The target is a VOC family protein from a Chloroflexota bacterium. Its binding site is a stretch of strands rich in aromatic side chains and bordered by loops, and the binder is a 63-residue minibinder with three helices.

Target sequence: MAEHGQMGHVEIPADDPERAKRFYGELFGWKFQAPEGYEGYHMFRAGPGEVGGAIGRRGEMARQTMVQYVSVDSIDDVAARVSGLGGEVIVPRTEVPGQGWYGVVRDSEGGEIGLWETTDQAQA

Starting binder sequence: MSKEIEELVFKTGKKWYKLFKEFGVFSPKAWAVFKKYAKKKGVDEETAKEIFRRVVAEVRKEE

All structures and changes in binding described here are computed, not measured. Each step makes substitutions in the running best, which at first is the starting binder.

## Step 1: E22R/F52Y

Binder E22 hydrogen-bonds through its backbone to target R45, and binder F52 rests on target P97 and Q99. In your opinion, does E22R/F52Y push predicted affinity up or down?

Result: Neither direction, it seems. R22 keeps the backbone bond, and the Y52 hydroxyl adds a hydrogen bond to target Q99, perhaps merely replacing one to water. The running best stands.

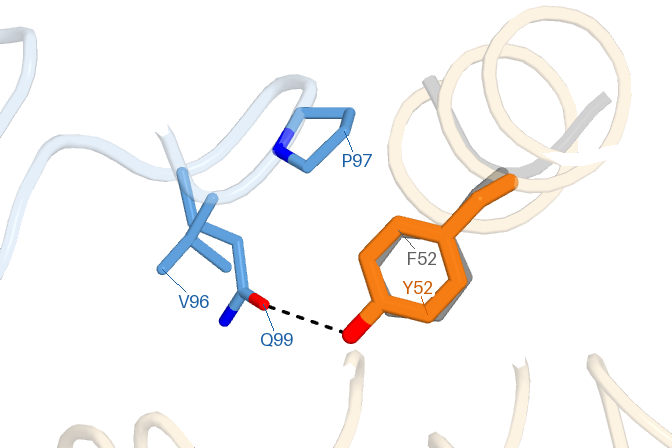
F52Y near target V96, P97 and Q99, with the old side chain gray, the new one orange and target residues blue. Here and below, any dashes link polar atoms that lie close in one sampled model; some don't hold up in repeat predictions, and the text doesn't count them.

## Step 2: E22K/F23L/K49R

Next to E22, binder F23 lies against target Q33, M43 and F44, while in helix 3 binder K49 touches target P97. What's the likely effect of E22K/F23L/K49R?

Result: Likely no real change in predicted binding, so nothing is kept. K22 retains the backbone bond, L23 covers much of the same patch, and R49 forms a salt bridge with target E95 that may be too exposed to help.

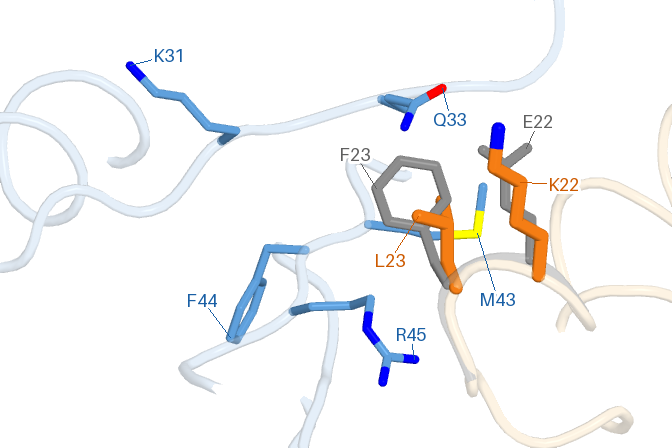
F23L and E22K near target Q33, M43, F44 and R45.

## Step 3: E22D/F23A/V25Q

In the loop following E22 and F23, binder V25 sits on target H9 and M43. What does E22D/F23A/V25Q do to modelled binding?

Result: Nothing notable, and the running best stays. A23 still reaches target M43, but D22 and Q25 only graze the surface. A new hydrogen bond from binder R60 to the backbone of target Q99 may offset the lost packing.

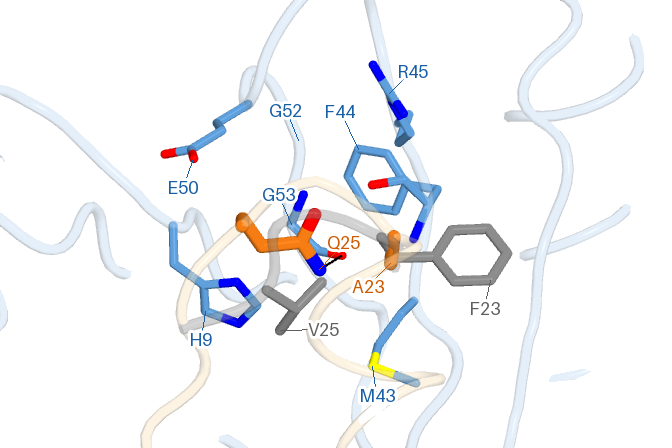
V25Q and F23A near target H9, M43, R45 and E50.

## Step 4: S27G/K29P

Binder S27 touches target H9 and hydrogen-bonds to target Y41. Binder K29 forms a salt bridge with target E11 and contacts target Y41 and M61. Would you expect S27G/K29P to push affinity up or down?

Result: Up, by prediction, and both are carried forward. P29 rests on target Y41, while G27 makes little contact. Proline suits the first turn of a helix, and glycine may ease the bend into helix 2, so backbone shape may outweigh the lost polar bonds.

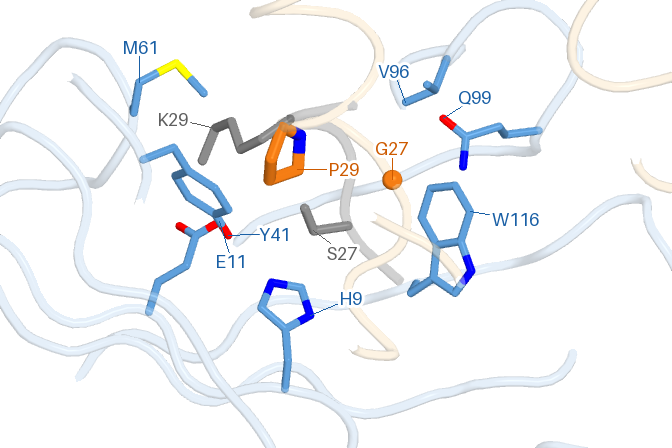
K29P and S27G near target H9, E11, Y41 and M61.

## Step 5: L19N/F52A/R53D

Binder L19 covers target Q33, P35 and M43. Binder F52 and R53 lean on target P97, with the arginine also pairing with target E95. What's the likely effect of L19N/F52A/R53D?

Result: A predicted loss in binding, so the set is dropped. No reliable bound arrangement emerges, leaving the new contacts unknown. Stripping packing surface from two helices at once is a plausible cause.

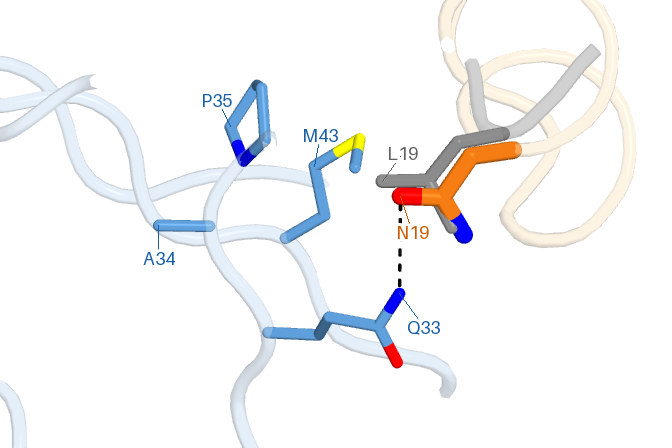
L19N near target Q33, P35 and M43.

## Step 6: F23Y

Binder F23, at the end of helix 1, now lies across target Q33, M43, F44 and R45. What does F23Y do to predicted binding?

Result: It holds steady, as does the running best. Tyrosine touches the same residues, suggesting that its hydroxyl is tolerated but adds little.

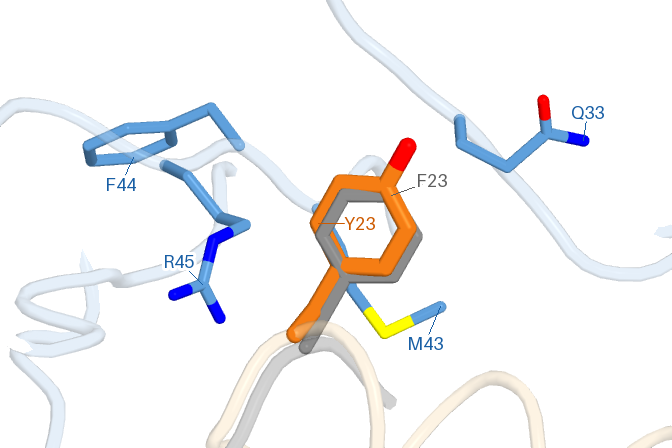
F23Y near target Q33, M43, F44 and R45.

## Step 7: F23Y/A30S/A32Q

Binder F23 occupies that same patch, while in helix 2, A30 brushes target Q99 and A32 touches target M61. Do you think F23Y/A30S/A32Q moves computed affinity up or down?

Result: Up, giving a new running best. Y23 and Q32 keep the old partners, while S30 and the backbone of binder G27 both hydrogen-bond to target Q99. Since F23Y alone is neutral, the gain probably involves the helix 2 substitutions, perhaps by satisfying that target glutamine's amide.

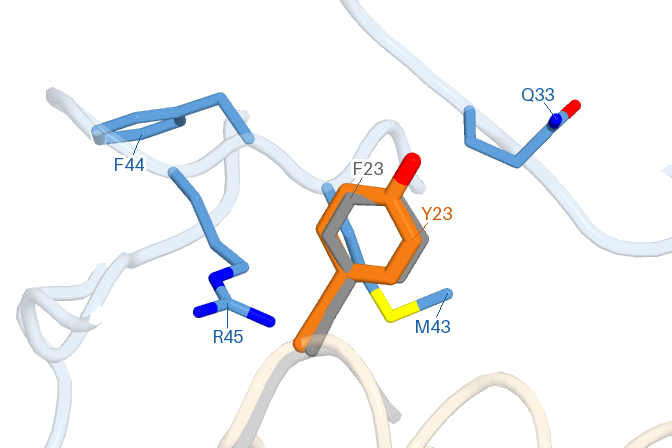
F23Y beside target Q33, M43, F44 and R45.

## Step 8: V25Y/K36I

Binder V25 nestles among target H9, Y41 and M43. Binder K36 touches target Y38 and forms a salt bridge with target E60. What's the likely effect of V25Y/K36I?

Result: Likely a loss in modelled binding, and neither is kept. Y25 only skims target H9, I36 keeps packing but cannot form the salt bridge, and binder F26 leaves target W116. The tyrosine may be too large for valine's niche.

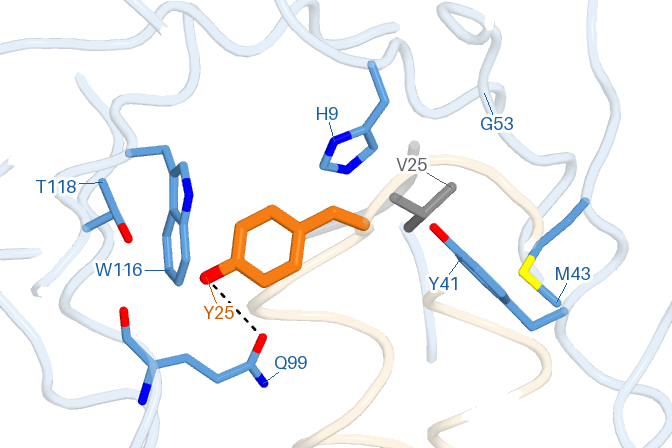
V25Y near target H9, Y41, M43 and W116.

## Step 9: E22H/G27I/K36P

The backbones of binder E22 and G27 bond to target R45 and Q99 respectively, and binder K36 meets target Y38 and E60. What does E22H/G27I/K36P do to predicted binding?

Result: It weakens it greatly, and the set is discarded. H22 keeps its bond, I27 presses on target Q99 and W116 but loses the backbone bond, and P36 has no lasting contact. A branched residue may strain the loop, and a proline this far along may disrupt helix 2.

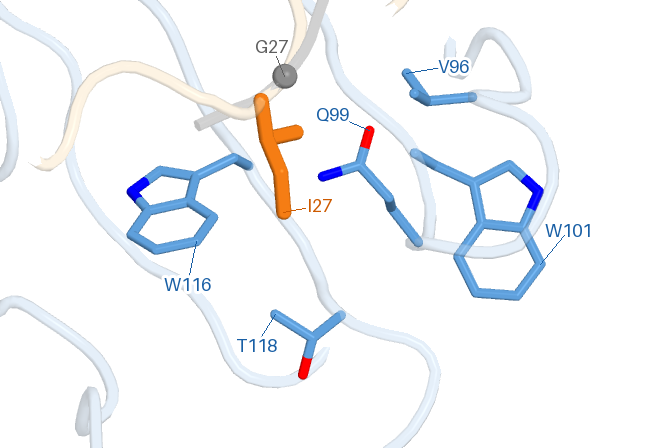
G27I near target V96, Q99 and W116.

## Step 10: K36I

Binder K36 still lies on target Y38 and pairs with target E60. Would you say K36I alone pushes predicted affinity up or down?

Result: Neither, it seems, so lysine stays. I36 keeps the contact with target Y38. The salt bridge looks dispensable, which points to V25Y as the likelier problem in step 8.

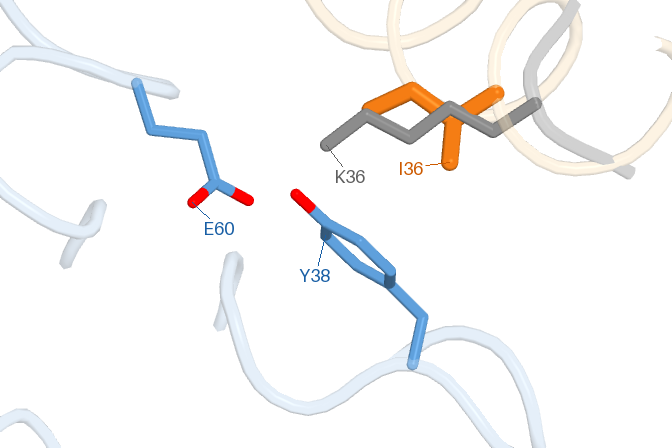
K36I near target Y38 and E60.

## Step 11: W16Q/G24Y/F26Y

Binder W16 rests on target P35. In the binder's loop, G24 hardly reaches target H9 and F26 touches target W116. What's the likely effect of W16Q/G24Y/F26Y?

Result: A predicted gain in binding, and all three are carried forward. Q16 hydrogen-bonds to the backbone of target E36, Y24 lies against target R45 and E50, and the Y26 backbone bonds to target H9. A ring in place of glycine plausibly adds useful surface, though no substitution can be credited alone.

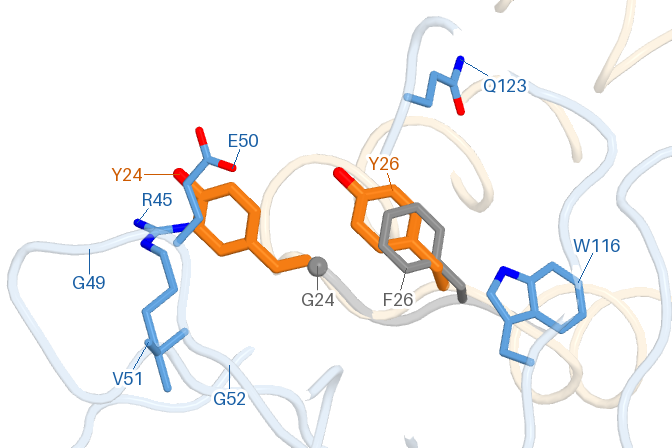
F26Y and G24Y near target R45, E50 and W116.

## Step 12: L19S/W31F/V56Q

Binder L19 sits on target Q33, P35 and M43, binder W31 on target V96 and P97, and binder V56 on target G98 and Q99. What does L19S/W31F/V56Q do to computed binding?

Result: It weakens it sharply, so the running best stands. The binder cannot be placed with confidence. Each helix has a hydrophobic contact made smaller or more polar, which together may be too much to absorb.

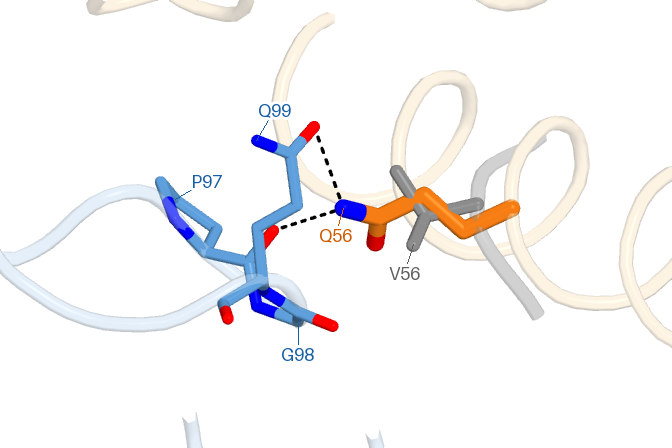
V56Q near target P97, G98 and Q99.

## Step 13: Y24G/V25L/Q32L

Binder Y24 covers target R45 and E50, binder V25 fits among target H9, Y41, M43 and G53, and binder Q32 touches target M61. Up or down: where do you expect Y24G/V25L/Q32L to take affinity?

Result: Far down, by prediction, and nothing is kept. G24 gives up the ring's contacts, L25 loses target Y41, and L32 stays on target M61. The drop fits a useful role for Y24, although the leucines may share responsibility.

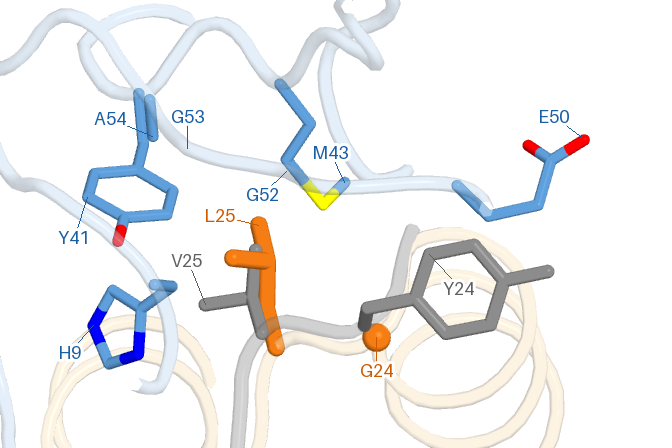
V25L and Y24G near target H9, Y41, M43 and E50.

## Step 14: F52M

Binder F52, in helix 3, leans on target P97 and Q99. What's the likely effect of F52M?

Result: Likely a gain in modelled binding, and M52 joins the running best. It only grazes those same residues, so the contacts do not explain the gain. Its flexibility may let the helices settle differently.

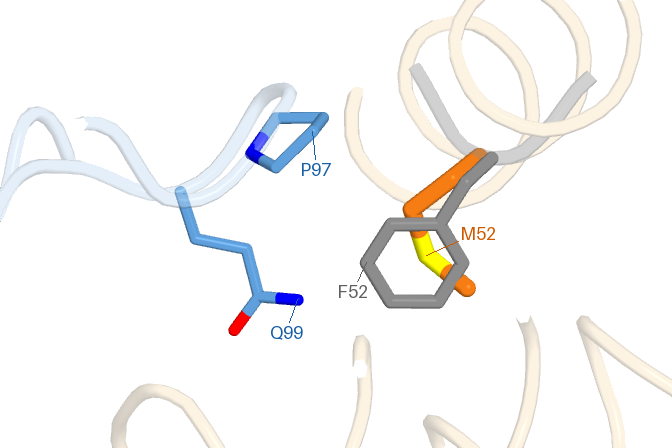
F52M near target P97 and Q99.

## Step 15: P29D/K49I/E63W

Binder P29 touches target Y41, binder K49 touches target P97, and binder E63 sits near the similarly charged target D120. What does P29D/K49I/E63W do to predicted binding?

Result: It weakens it, and the set is dropped. D29 hydrogen-bonds to target H9 and Y41 but brings negative charge close to target E11. I49 stays on target P97, and W63 finds no stable partner. Repulsion and the loss of proline's rigidity may outweigh the new bonds.

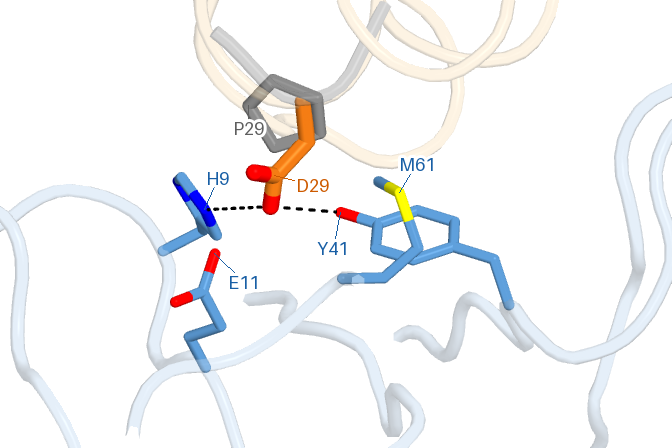
P29D near target H9, E11 and Y41.

## Step 16: Y17E

Binder Y17, in helix 1, lies against target Q99. In your view, does Y17E push computed affinity up or down?

Result: Down by a large margin, so tyrosine stays. E17 scarcely reaches target Q99. The ring may both shield that residue and support the binder's fold, jobs poorly suited to a charged side chain.

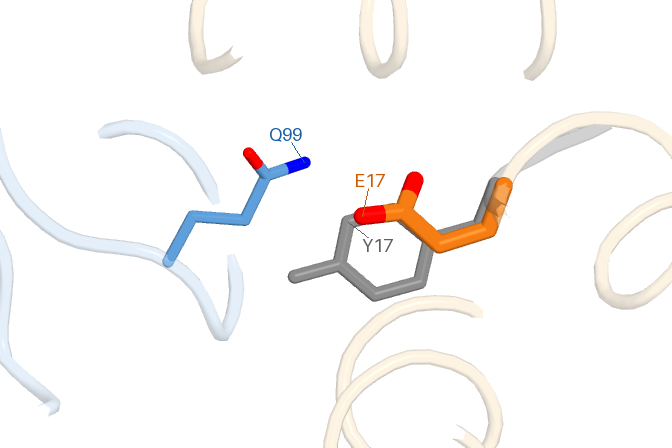
Y17E near target Q99.

## Step 17: V25L/K36P

Binder V25 contacts target H9, M43 and G53, and binder K36 contacts target Y38. What's the likely effect of V25L/K36P?

Result: A predicted loss in binding, and neither is kept. L25 adds target Y41 and G52 and P36 keeps target Y38, but binder Y26 and P28 lose target W116 and V96 respectively. Leucine may displace the loop, or proline may distort helix 2.

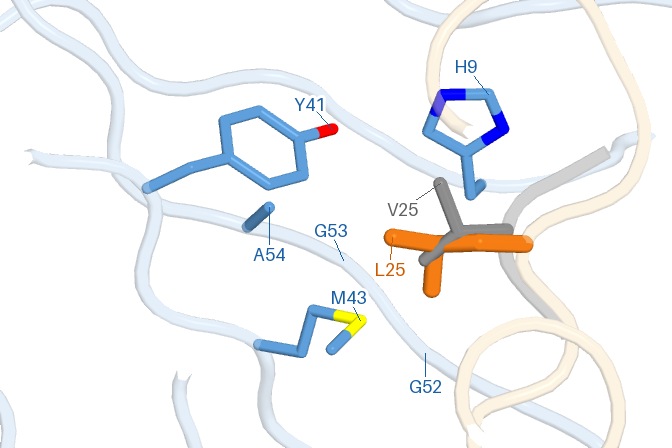
V25L near target H9, Y41, M43, G52 and G53.

## Step 18: E22R

Binder E22 now holds target R45 by both a backbone hydrogen bond and a salt bridge. What does E22R do to modelled binding?

Result: Nothing notable, and the running best is unchanged. R22 loses the salt bridge but keeps the backbone bond, suggesting that charge matters little here.

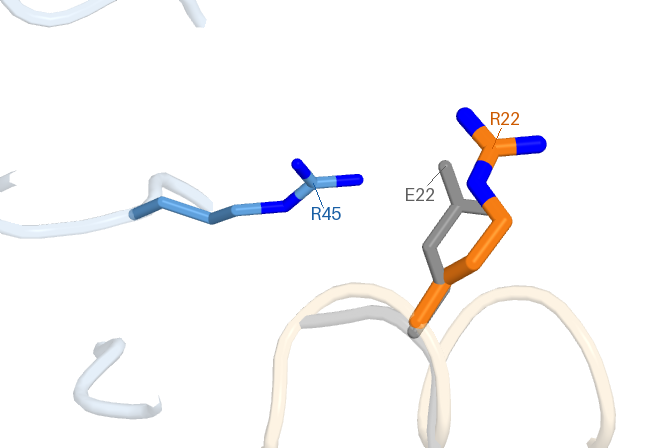
E22R near target R45.

## Step 19: P28I/V56K

Binder P28 tucks among target Y69, V96, Y102 and W116, and binder V56 rests on target G98 and Q99. Would you expect P28I/V56K to send affinity up or down?

Result: Steeply down, by prediction, so both are discarded. I28 loses target Y69 and W116. K56 bonds to the backbone of target G98 and pairs with target D120, but binder R53 and R60 lose contacts nearby. The new polar bonds apparently cannot repay the disturbed packing.

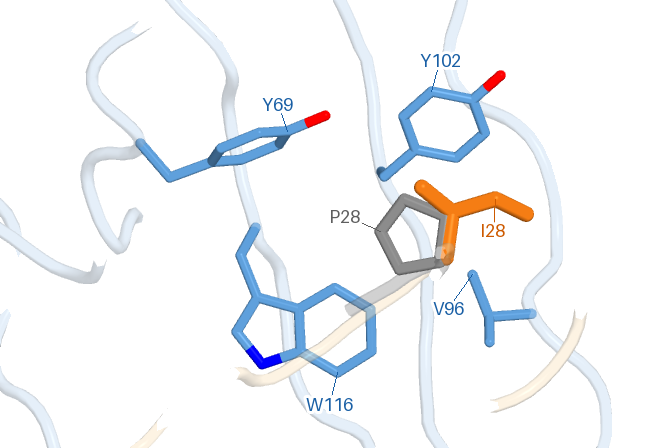
P28I near target Y69, V96, Y102 and W116.

## What this target wants from a binder

The best design overall comes from step 14 and carries W16Q/F23Y/G24Y/F26Y/S27G/K29P/A30S/A32Q/F52M. It is predicted to bind far better than the start, with a confidently modelled interface.

Final sequence: MSKEIEELVFKTGKKQYKLFKEYYVYGPPSWQVFKKYAKKKGVDEETAKEIMRRVVAEVRKEE

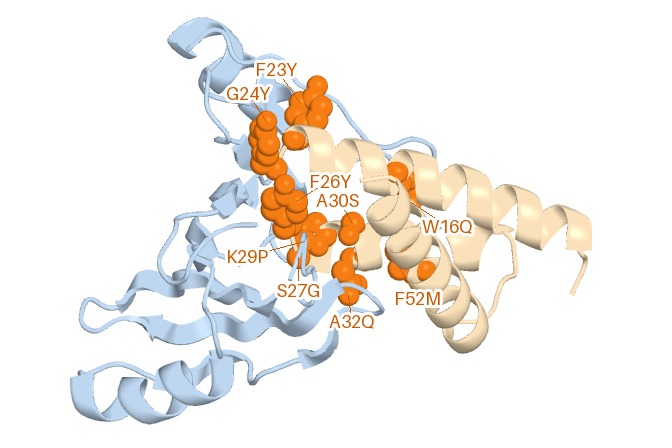
The final complex, with the target pale blue, the binder pale orange and side chains that differ from the start as orange spheres.

In helix 1, the predictions favor tyrosine at binder position 17 against target Q99, and hydrophobic side chains at 19 and 20 over target P35 and M43, though 20 is never varied. Binder positions 22 and 23 are tolerant. Along target P97 to Q99, the favored design has tryptophan at binder position 31, valine at 56 and methionine at 52, the last a gain on its own.

Through the binder's loop and the start of helix 2, the predictions favor close fit: a ring at 24 on target R45 and E50, compact valine at 25, glycine at 27, prolines at 28 and 29 against the target's aromatics, and serine at 30 bonding to target Q99. These preferences are inferred from grouped substitutions.

The predictions disfavor glutamate at binder position 17, as well as combinations that put bulky hydrophobic residues at 25, 27 or 28, polar residues at 19 or 56, an acid beside target E11, or proline at 36. Overall, they reward preserved packing and backbone shape more than added surface salt bridges.